Researcher: The target is an SMI1/KNR4 family protein from Morganellaceae.

Target sequence: MENKMNTIIIDSDLPLNEFDISQIRAMVNYLIPTEYIDFIKKYNGGVPEPDSFNIQKINDASTINRFLGVKKEKNQNSDIFYFFKVYKNRIPSGYLPIGYDIGGNLILIKLGNDDAKVFFWDHELEADEGEEPTLENIYYLADSINDFLSSLFLIEI

Starting binder: MSEAERIKEIYRTIYEAFREAYLIYKKNNRNPNKEFLKIMDAFASMLFEAWDEYRKADREERKEQ

Co-folded model of the target and the binder:
């Protein structure tokens, strides 16, 4: 019975195997929340419907393009390893890109604790190259991935 | 206008046009079909590339100062 959630994920890739999970864990130096491991095992990437979320700090909203996964045939726009490689020195330590919005901003989870809090990273406000990334362009979205998915809606225009 | 500023304006133009088109499309089409998902991926690629070009131009301009 899925009356509360209403969110579906489409366009997921083939299911992860244990090697894939081990590679994700090896990629980072932090505890990966159990909820995220469960999420990506159930949905290896994909597109949520509904797809929009509020960003309370700036009184605005955005729309998810997709969640990342492990692609067996390299597709950089969907690949969690590629995004970590590209962004690891551009975001603060202890965060993992798990998706992006239609503007190229990132959806992050906080690592190290088991609560899987979800954050928005505003790419237009990233630190200049050669400077340390800061928390100034990272905005809270949800207490957990499941809460985040439950909060998604369709933007009405 | 510097090269970096020009590229940033190109990025903004692409993003704003896509965002408006996407919102209009979603108004009439709740669940995106596979063809639309391919379009979303192509636009994401264009936005990522444009921003990468902006960062390169900005880096080069900073070195000259």
């Amino acid at each position: 019975m899925e009356n509360k959630m209403n969110t579906i994920i489409i366009d997921s890739d083939l299911p992860l195997n244990e090697f894939d999970i081990s590679q994700i864990r090896a990629m980072v130096n932090y505890l990966i929340p159990t909820e995220y491991i469960d999420f990506i095992k159930k949905y290896n990437g994909g597109v949520p419907e509904p797809d929009s979320f509020n960003i309370q700090k700036i009184n605005d909203a955005s729309t998810i393009n997709r969640f990342l996964g492990v692609k067996k045939e390299k597709n950089q726009n969907s690949d969690i390893f590629y995004f970590f490689k590209v962004y690891k020195n551009r975001i603060p330590s202890g965060y993992l890109p798990i998706g992006y919005d239609i503007g190229g901003n990132l959806i992050l989870i906080k690592l190290g604790n088991d609560d899987a809090k979800v954050f928005f990273w505003d790419h237009e406000l990233e630190a200049d190259e050669g400077e340390e990334p800061t928390l100034e362009n990272i905005y809270y979205l949800a207490d957990s991935i499941n809460d985040f998915l439950s909060s998604l809606f369709l933007i009405e225009i | 206008m510097s090269e970096a500023e020009r590229i940033k304006e190109i990025y903004r133009t692409i993003y704003e046009a896509f965002r408006e088109a996407y919102l209009i499309y979603k108004k009439n089409n709740r669940n995106p079909n596979k063809e639309f998902l391919k379009i979303m991926d192509a636009f994401a690629s264009m936005l990522f590339e444009a921003w990468d070009e902006y960062r390169k131009a900005d880096r080069e301009e900073r070195k000259e100062q």

The structures here are computed, and every effect on binding is a prediction drawn from them rather than a measurement.

Could Arg30His/Pro32Ala cost the binder some of its grip on the target?

Modeller: No, the predicted grip stays about as before. In the loop between the binder's two helices, Arg30 forms a salt bridge with target Glu49 and rests against target Leu154. His30 only grazes Glu49, but Ala32 adds a backbone hydrogen bond to it, which may compensate. The starting design remains the baseline.

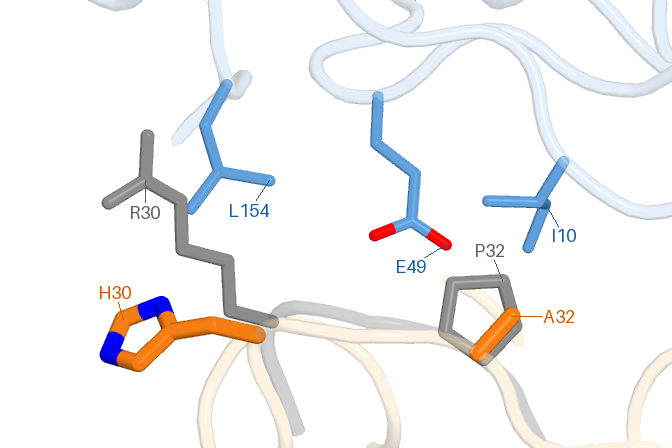
Arg30His/Pro32Ala near target Ile10, Glu49 and Leu154, with old side chains gray, new ones orange and target residues blue. These views use one predicted model apiece and draw its polar contacts as dashes; some don't hold up in repeat predictions, and the text doesn't count them.

Researcher: If Arg19Phe/Met40Tyr/Arg55Trp were adopted, would it be worth keeping?

Modeller: No, predicted binding declines sharply. On the second helix, Trp55 gives up arginine's salt bridge with target Glu126 and lies against target Asp128 and Glu129, an acidic patch that probably suits a positive charge better. Phe19 hardly reaches target Ile102, although Tyr40 gains a hydrogen bond to target Asn65. The whole binder also shifts, so no single swap can be blamed.

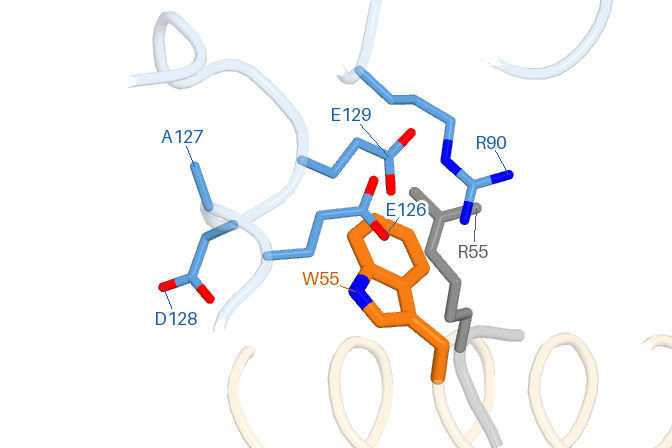
Arg55Trp beside target Arg90, Glu126, Asp128 and Glu129.

Researcher: Tell me if Tyr11Phe/Arg30Pro/Ser45Ala compromises binding.

Modeller: No, modelled binding is intact, and the baseline stays. Without its hydroxyl, binder residue 11 loses hydrogen bonds to target His123 and the Gly103 backbone, though its ring still meets His123. Ala45 drops the hydrogen bond to target Asn77, and Pro30 the salt bridge to target Glu49. New links from binder Asp41 to target Arg66 and binder Trp51 to target His123 may offset this.

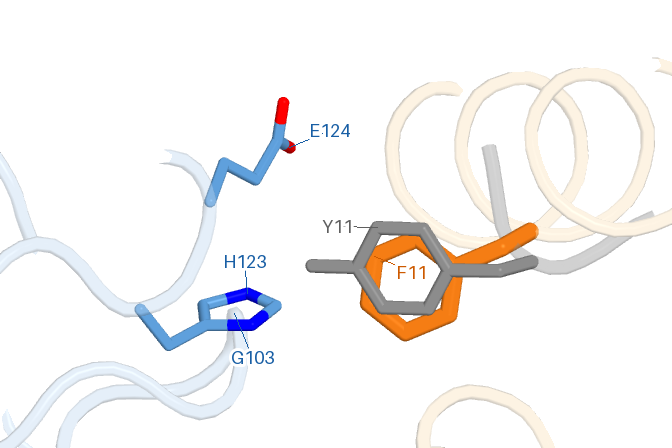
Tyr11Phe beside target Gly103, His123 and Glu124.

Researcher: Could Arg30Asp/Asn31Thr/Phe48Tyr loosen the binder's hold?

Modeller: Yes, the predicted hold loosens greatly, so this candidate is dropped. Phe48, on the binder's second helix, nestles against target Phe83, Tyr100 and Gly104, whereas Tyr48 merely brushes target Tyr87. That largely nonpolar site may have no place for a hydroxyl. However, Asp30 also puts a negative charge near target Glu49, which Thr31 only skims, and the effects can't be separated.

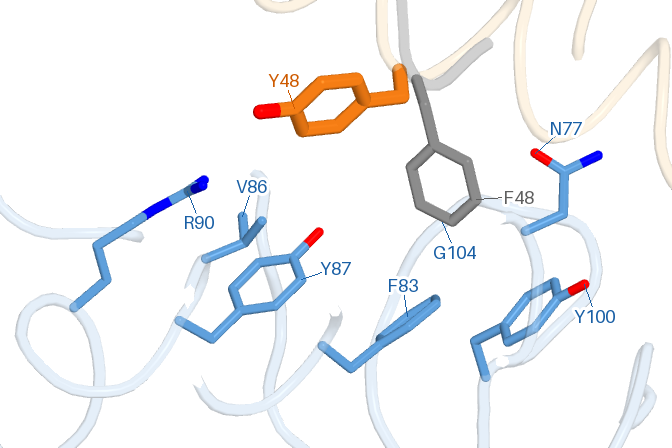
Phe48Tyr among target Phe83, Tyr87, Tyr100 and Gly104.

Researcher: Would Leu37Val/Met40Leu be worth keeping for binding purposes?

Modeller: Not especially; computed binding barely changes, and the baseline stands. Val37 keeps leucine's contacts with target Asp11 and Val47 and adds target Ile10, while Leu40 sits more loosely by target Asn65. This part of the second helix seems to accept modest changes in hydrophobic shape.

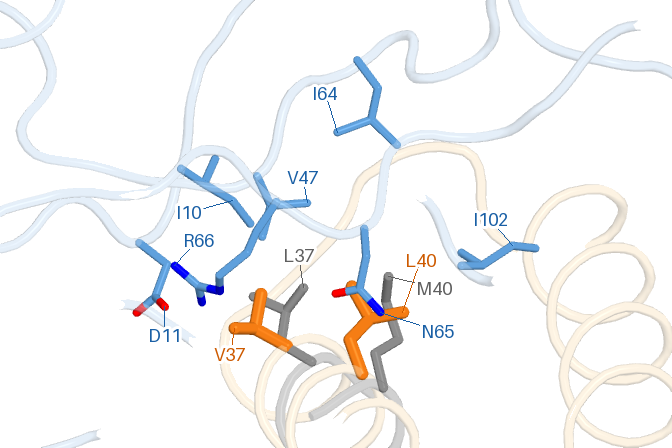
Leu37Val/Met40Leu facing target Ile10, Asp11, Val47 and Asn65.

Researcher: Tell me whether Leu23Tyr/Leu47Gln/Arg59Lys weakens binding.

Modeller: No, binding is expected to stay level, so the baseline is unchanged. Each new side chain does its predecessor's job. Tyr23 covers target Ile155 and Ile157, adding a hydrogen bond to target Thr63. Gln47 still lies against target Gly103, and Lys59 preserves the salt bridge with target Glu129.

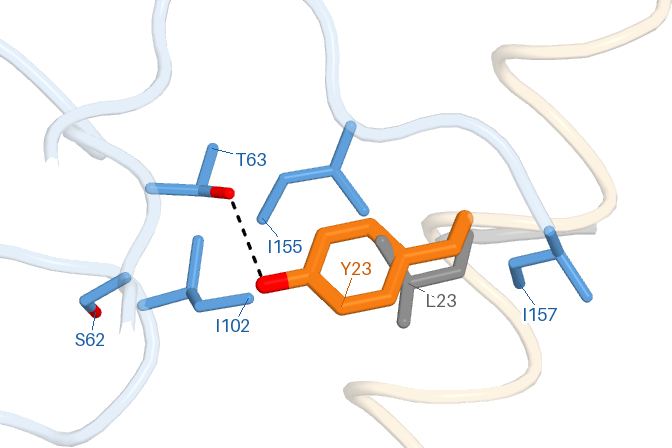
Leu23Tyr beside target Thr63, Ile155 and Ile157.

Researcher: Could Leu23Ile/Lys27Glu/Met40Pro cost the binder some grip?

Modeller: Yes, the modelled grip loosens, and the swaps are discarded. On the first helix, Ile23 keeps target Ile157 but loses Ile155, and Glu27 loses lysine's contact with Ile157. Pro40 scarcely meets target Asn65. Proline also lacks the backbone hydrogen that helices use for bonding, so it may disturb the second helix, though its share of the loss is unknown.

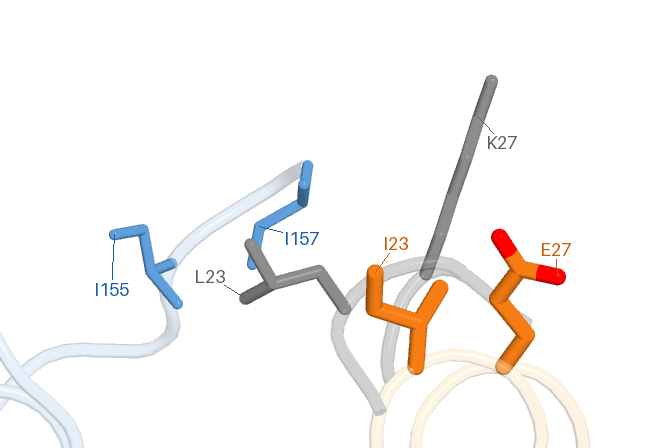
Leu23Ile/Lys27Glu near target Ile155 and Ile157.

Researcher: If Arg30Glu/Asp41Tyr/Phe48Tyr were adopted, would it deserve to stay?

Modeller: No, predicted binding falls steeply, and the binder can't be placed reliably enough to read new contacts. The swaps remove the arginine paired with target Glu49, the aspartate hydrogen-bonded to target Asn77 and the phenylalanine seated by target Phe83 and Tyr100. Both candidates carrying Phe48Tyr fare very badly, which casts suspicion on it, but both also make binder position 30 acidic.

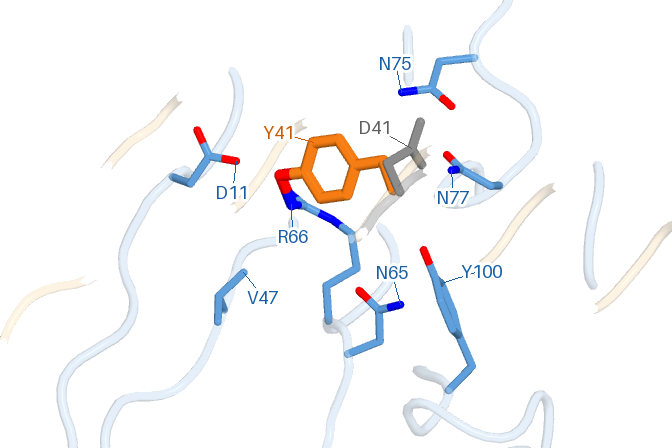
Asp41Tyr with target Asp11, Asn65, Arg66 and Asn77.

Researcher: Tell me if Ser2Thr/Ser45Asp compromises binding.

Modeller: No, computed binding is much the same, and the baseline holds. Binder position 2 makes no lasting contact with either side chain. On the second helix, Asp45 hydrogen-bonds to target Asn77 as serine does, a natural role for a carboxylate facing an amide.

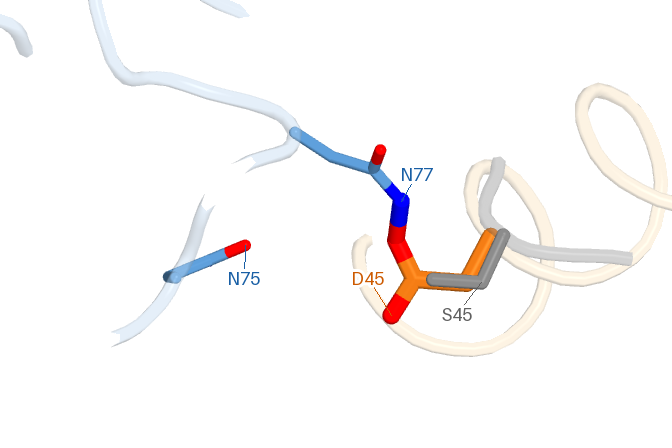
Ser45Asp beside target Asn75 and Asn77.

Researcher: Could Tyr11His/Tyr15Phe weaken the binder's grip?

Modeller: No, the predicted grip tightens, and this becomes the baseline. Both swaps lie on the first helix. His11 keeps a hydrogen bond to target His123 but loses the one to the target's Gly103 backbone. Phe15 covers target Ile102 and Gly103 as tyrosine does, and that nonpolar surface may prefer a ring without a hydroxyl. Binder Trp51 also gains a hydrogen bond to target Glu126. The contacts don't fully explain the gain or show which swap supplies it.

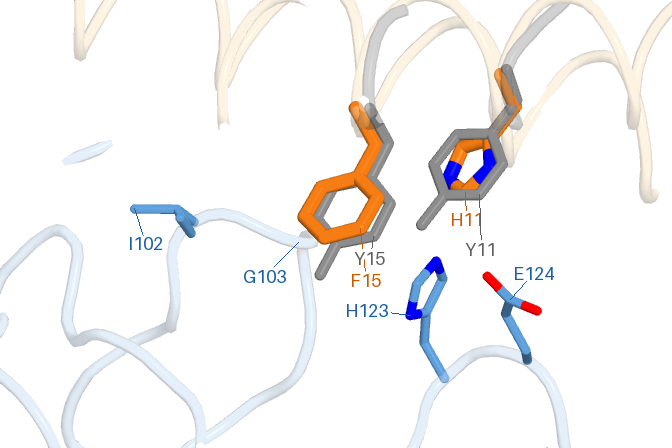
Tyr11His/Tyr15Phe against target Ile102, Gly103, His123 and Glu124.

Researcher: Would Arg19Leu/Lys26Ile/Arg62Ala be worth adding to that baseline?

Modeller: No, binding is predicted to decline severely, with no trustworthy placement of the binder. In the baseline, Arg19 leans on target Ile102, Lys26 bridges target Glu49 and Asp51, and Arg62 pairs with target Asp128. Stripping these positive charges from a binder facing such an acidic surface is a plausible cause.

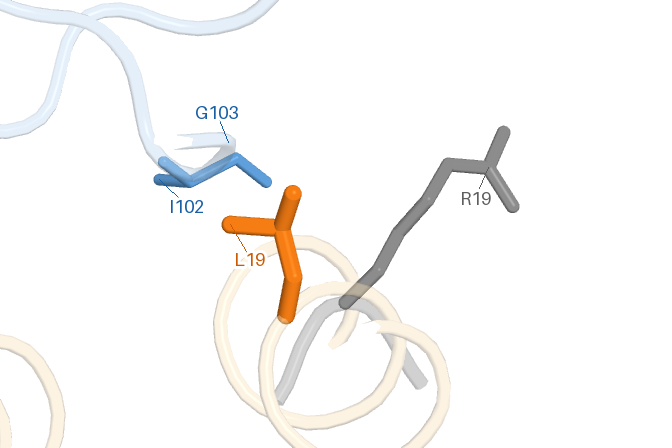
Arg19Leu near target Ile102 and Gly103, with the variant laid onto the earlier design's pose.

Researcher: Tell me if Phe18Lys/Arg19Leu/Ser45Ala compromises binding.

Modeller: It doesn't; it strengthens predicted binding, and all three swaps enter the baseline. Phe18, on the first helix, simply rests on target Ile102. Lys18 keeps that contact and adds hydrogen bonds to target Asn65 and the Ile102 backbone, as a long carbon chain with an amine tip can. Leu19 and Ala45 only graze target Ile102 and Asn77, respectively, so Lys18 is a plausible contributor, though it isn't tested alone. Leu19's presence here also suggests that the previous loss owes more to Lys26Ile or Arg62Ala.

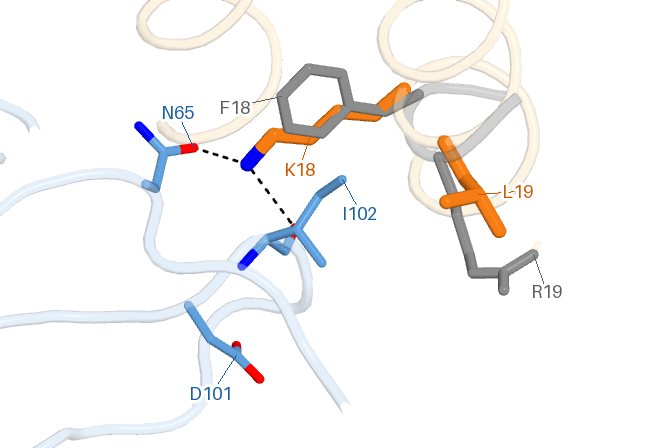
Phe18Lys/Arg19Leu beside target Asn65, Asp101 and Ile102.

Researcher: Could Arg12Asp/Asn31Leu/Arg59Lys cost the binder some of its hold?

Modeller: No, the modelled hold is about the same, so the baseline stays. Arg12 has no stable partner in this baseline, and Asp12 brings a like charge near target Glu124. Binder Lys8 forms a salt bridge with that glutamate, perhaps balancing the repulsion. In the loop, Leu31 settles against target Glu49, while Lys59 maintains the pairing with target Glu129.

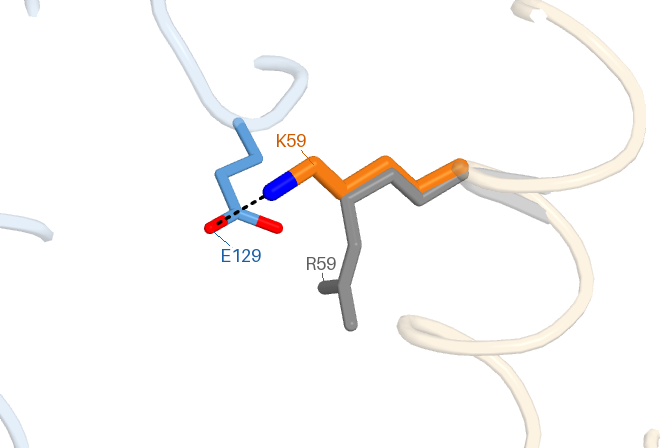
Arg59Lys beside target Glu129.

Researcher: If Arg12Asp/Leu37Ile/Arg59Lys were adopted, would it be worth keeping?

Modeller: Not especially; predicted binding hardly moves, and it isn't kept. Asp12 and Lys59 behave as in the previous candidate. Ile37 retains target Asp11 and Val47 and reaches target Ile10, as valine does there, so several branched hydrophobic side chains appear to fit.

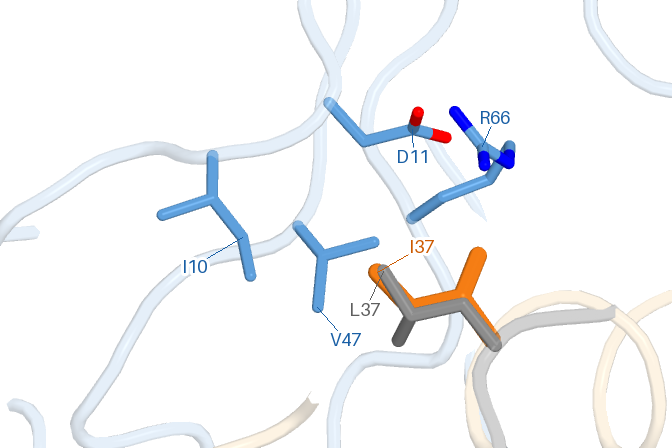
Leu37Ile among target Ile10, Asp11, Val47 and Arg66.

Researcher: Tell me whether Arg12Asp/Phe36His/Arg59Lys harms binding.

Modeller: No, computed binding is intact, with no change of baseline. Asp12 again sits near target Glu124, and Lys59 pairs with target Glu129. Neither phenylalanine nor histidine at binder position 36, on the second helix, engages the target consistently, which may be why the added polarity is tolerated.

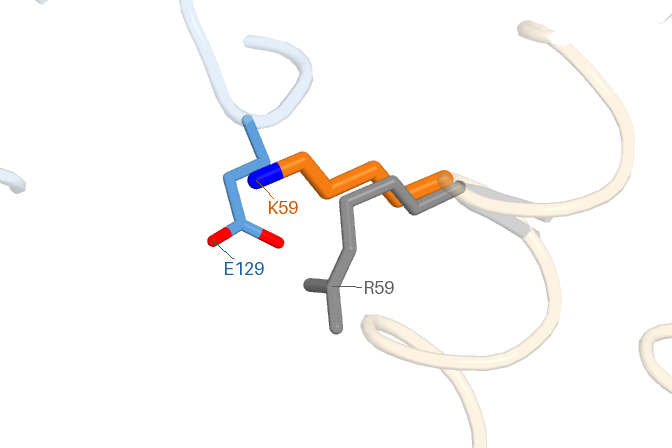
Arg59Lys with target Glu129.

Researcher: Could Glu3Lys/Asp58Lys loosen the grip?

Modeller: No, the expected grip stays as before, and so does the baseline. Binder position 3 has no steady partner with either charge. Lys58 removes an aspartate lying close to target Asp128, but forms no salt bridge in return. That repulsion may be mild to begin with.

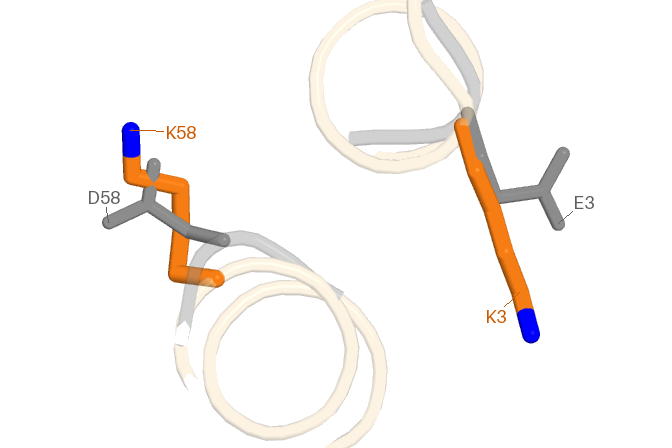
Asp58Lys/Glu3Lys, with no target residue close enough to be drawn.

Researcher: Would Phe15Val/Arg30Asn be worth adopting?

Modeller: Not especially; modelled binding barely changes, so it is set aside. Val15 loses the ring's contact with target Ile102 and only skims target Gly103. Asn30 replaces an arginine that by now just brushes the target. Binder Trp51 and Arg62 gain links to target Glu126 and Asp128, respectively, which may cover the lost packing.

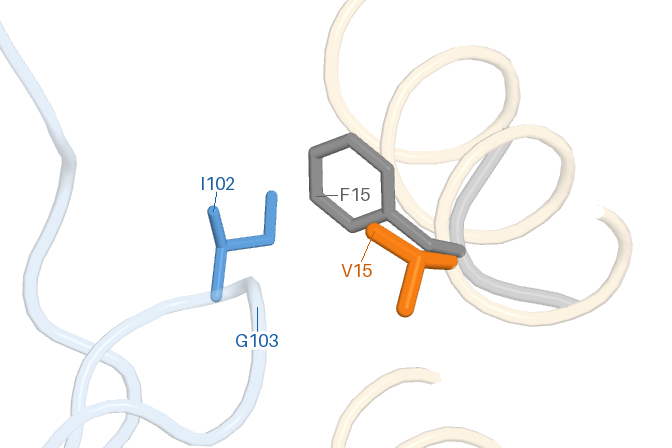
Phe15Val near target Ile102 and Gly103.

Researcher: Tell me if Met40Gln/Arg59Lys compromises binding.

Modeller: Yes, predicted binding is compromised, and the baseline is retained. Gln40 hydrogen-bonds to the backbone of target Asn65, a residue that Met40 hardly meets. Yet on the first helix, binder His11 loses its bond to target His123, and binder Phe15 leaves target Ile102 and Gly103 for His123. Lys59 keeps the bridge to target Glu129 and appears in several neutral candidates, so Gln40 is the likelier cause. A new bond in one place can come at the expense of contacts elsewhere.

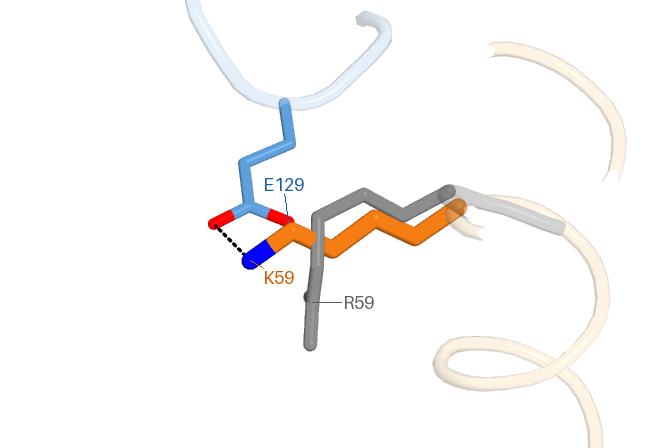
Arg59Lys next to target Glu129.

Researcher: Which design comes out best overall?

Modeller: The one carrying Tyr11His/Tyr15Phe/Phe18Lys/Arg19Leu/Ser45Ala. It is predicted to bind far better than the start, with a confidently modelled interface.

Final binder: MSEAERIKEIHRTIFEAKLEAYLIYKKNNRNPNKEFLKIMDAFAAMLFEAWDEYRKADREERKEQ

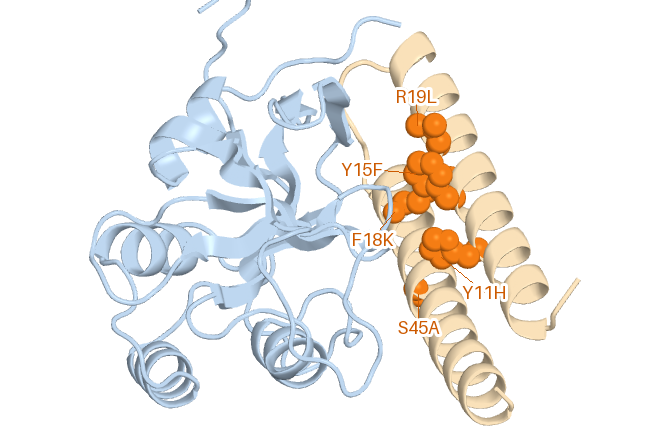
The whole final complex, with the target pale blue, the binder pale orange and side chains that differ from the start as orange spheres.

Researcher: What does this target want from a binder?

Modeller: The predictions favor a first helix that covers the target's Ile102 and Gly103 loop and makes hydrogen bonds around it. Binder Phe15 supplies nonpolar contact, though valine is tolerated. Binder Lys18 combines packing with bonds to target Asn65 and the Ile102 backbone, while binder His11 and Tyr22 bond to target His123 and Asp51, respectively.

On the second helix, they favor Phe48 against target Phe83 and Tyr100, Trp51 against target His123 and Glu124, Asp41 paired with target Arg66, and a branched hydrophobic residue at 37 by target Val47. They also favor positive charges facing the target's acids: binder Lys26 for Glu49 and Asp51, binder Arg55 for Glu126, and arginine or lysine at binder position 59 for Glu129.

They argue against tyrosine at binder position 48 together with an acid at 30, against proline, glutamine or tyrosine at 40, and against removing the positive charge at 55 or at both 26 and 62. Each of these warnings is inferred from swaps made in combination.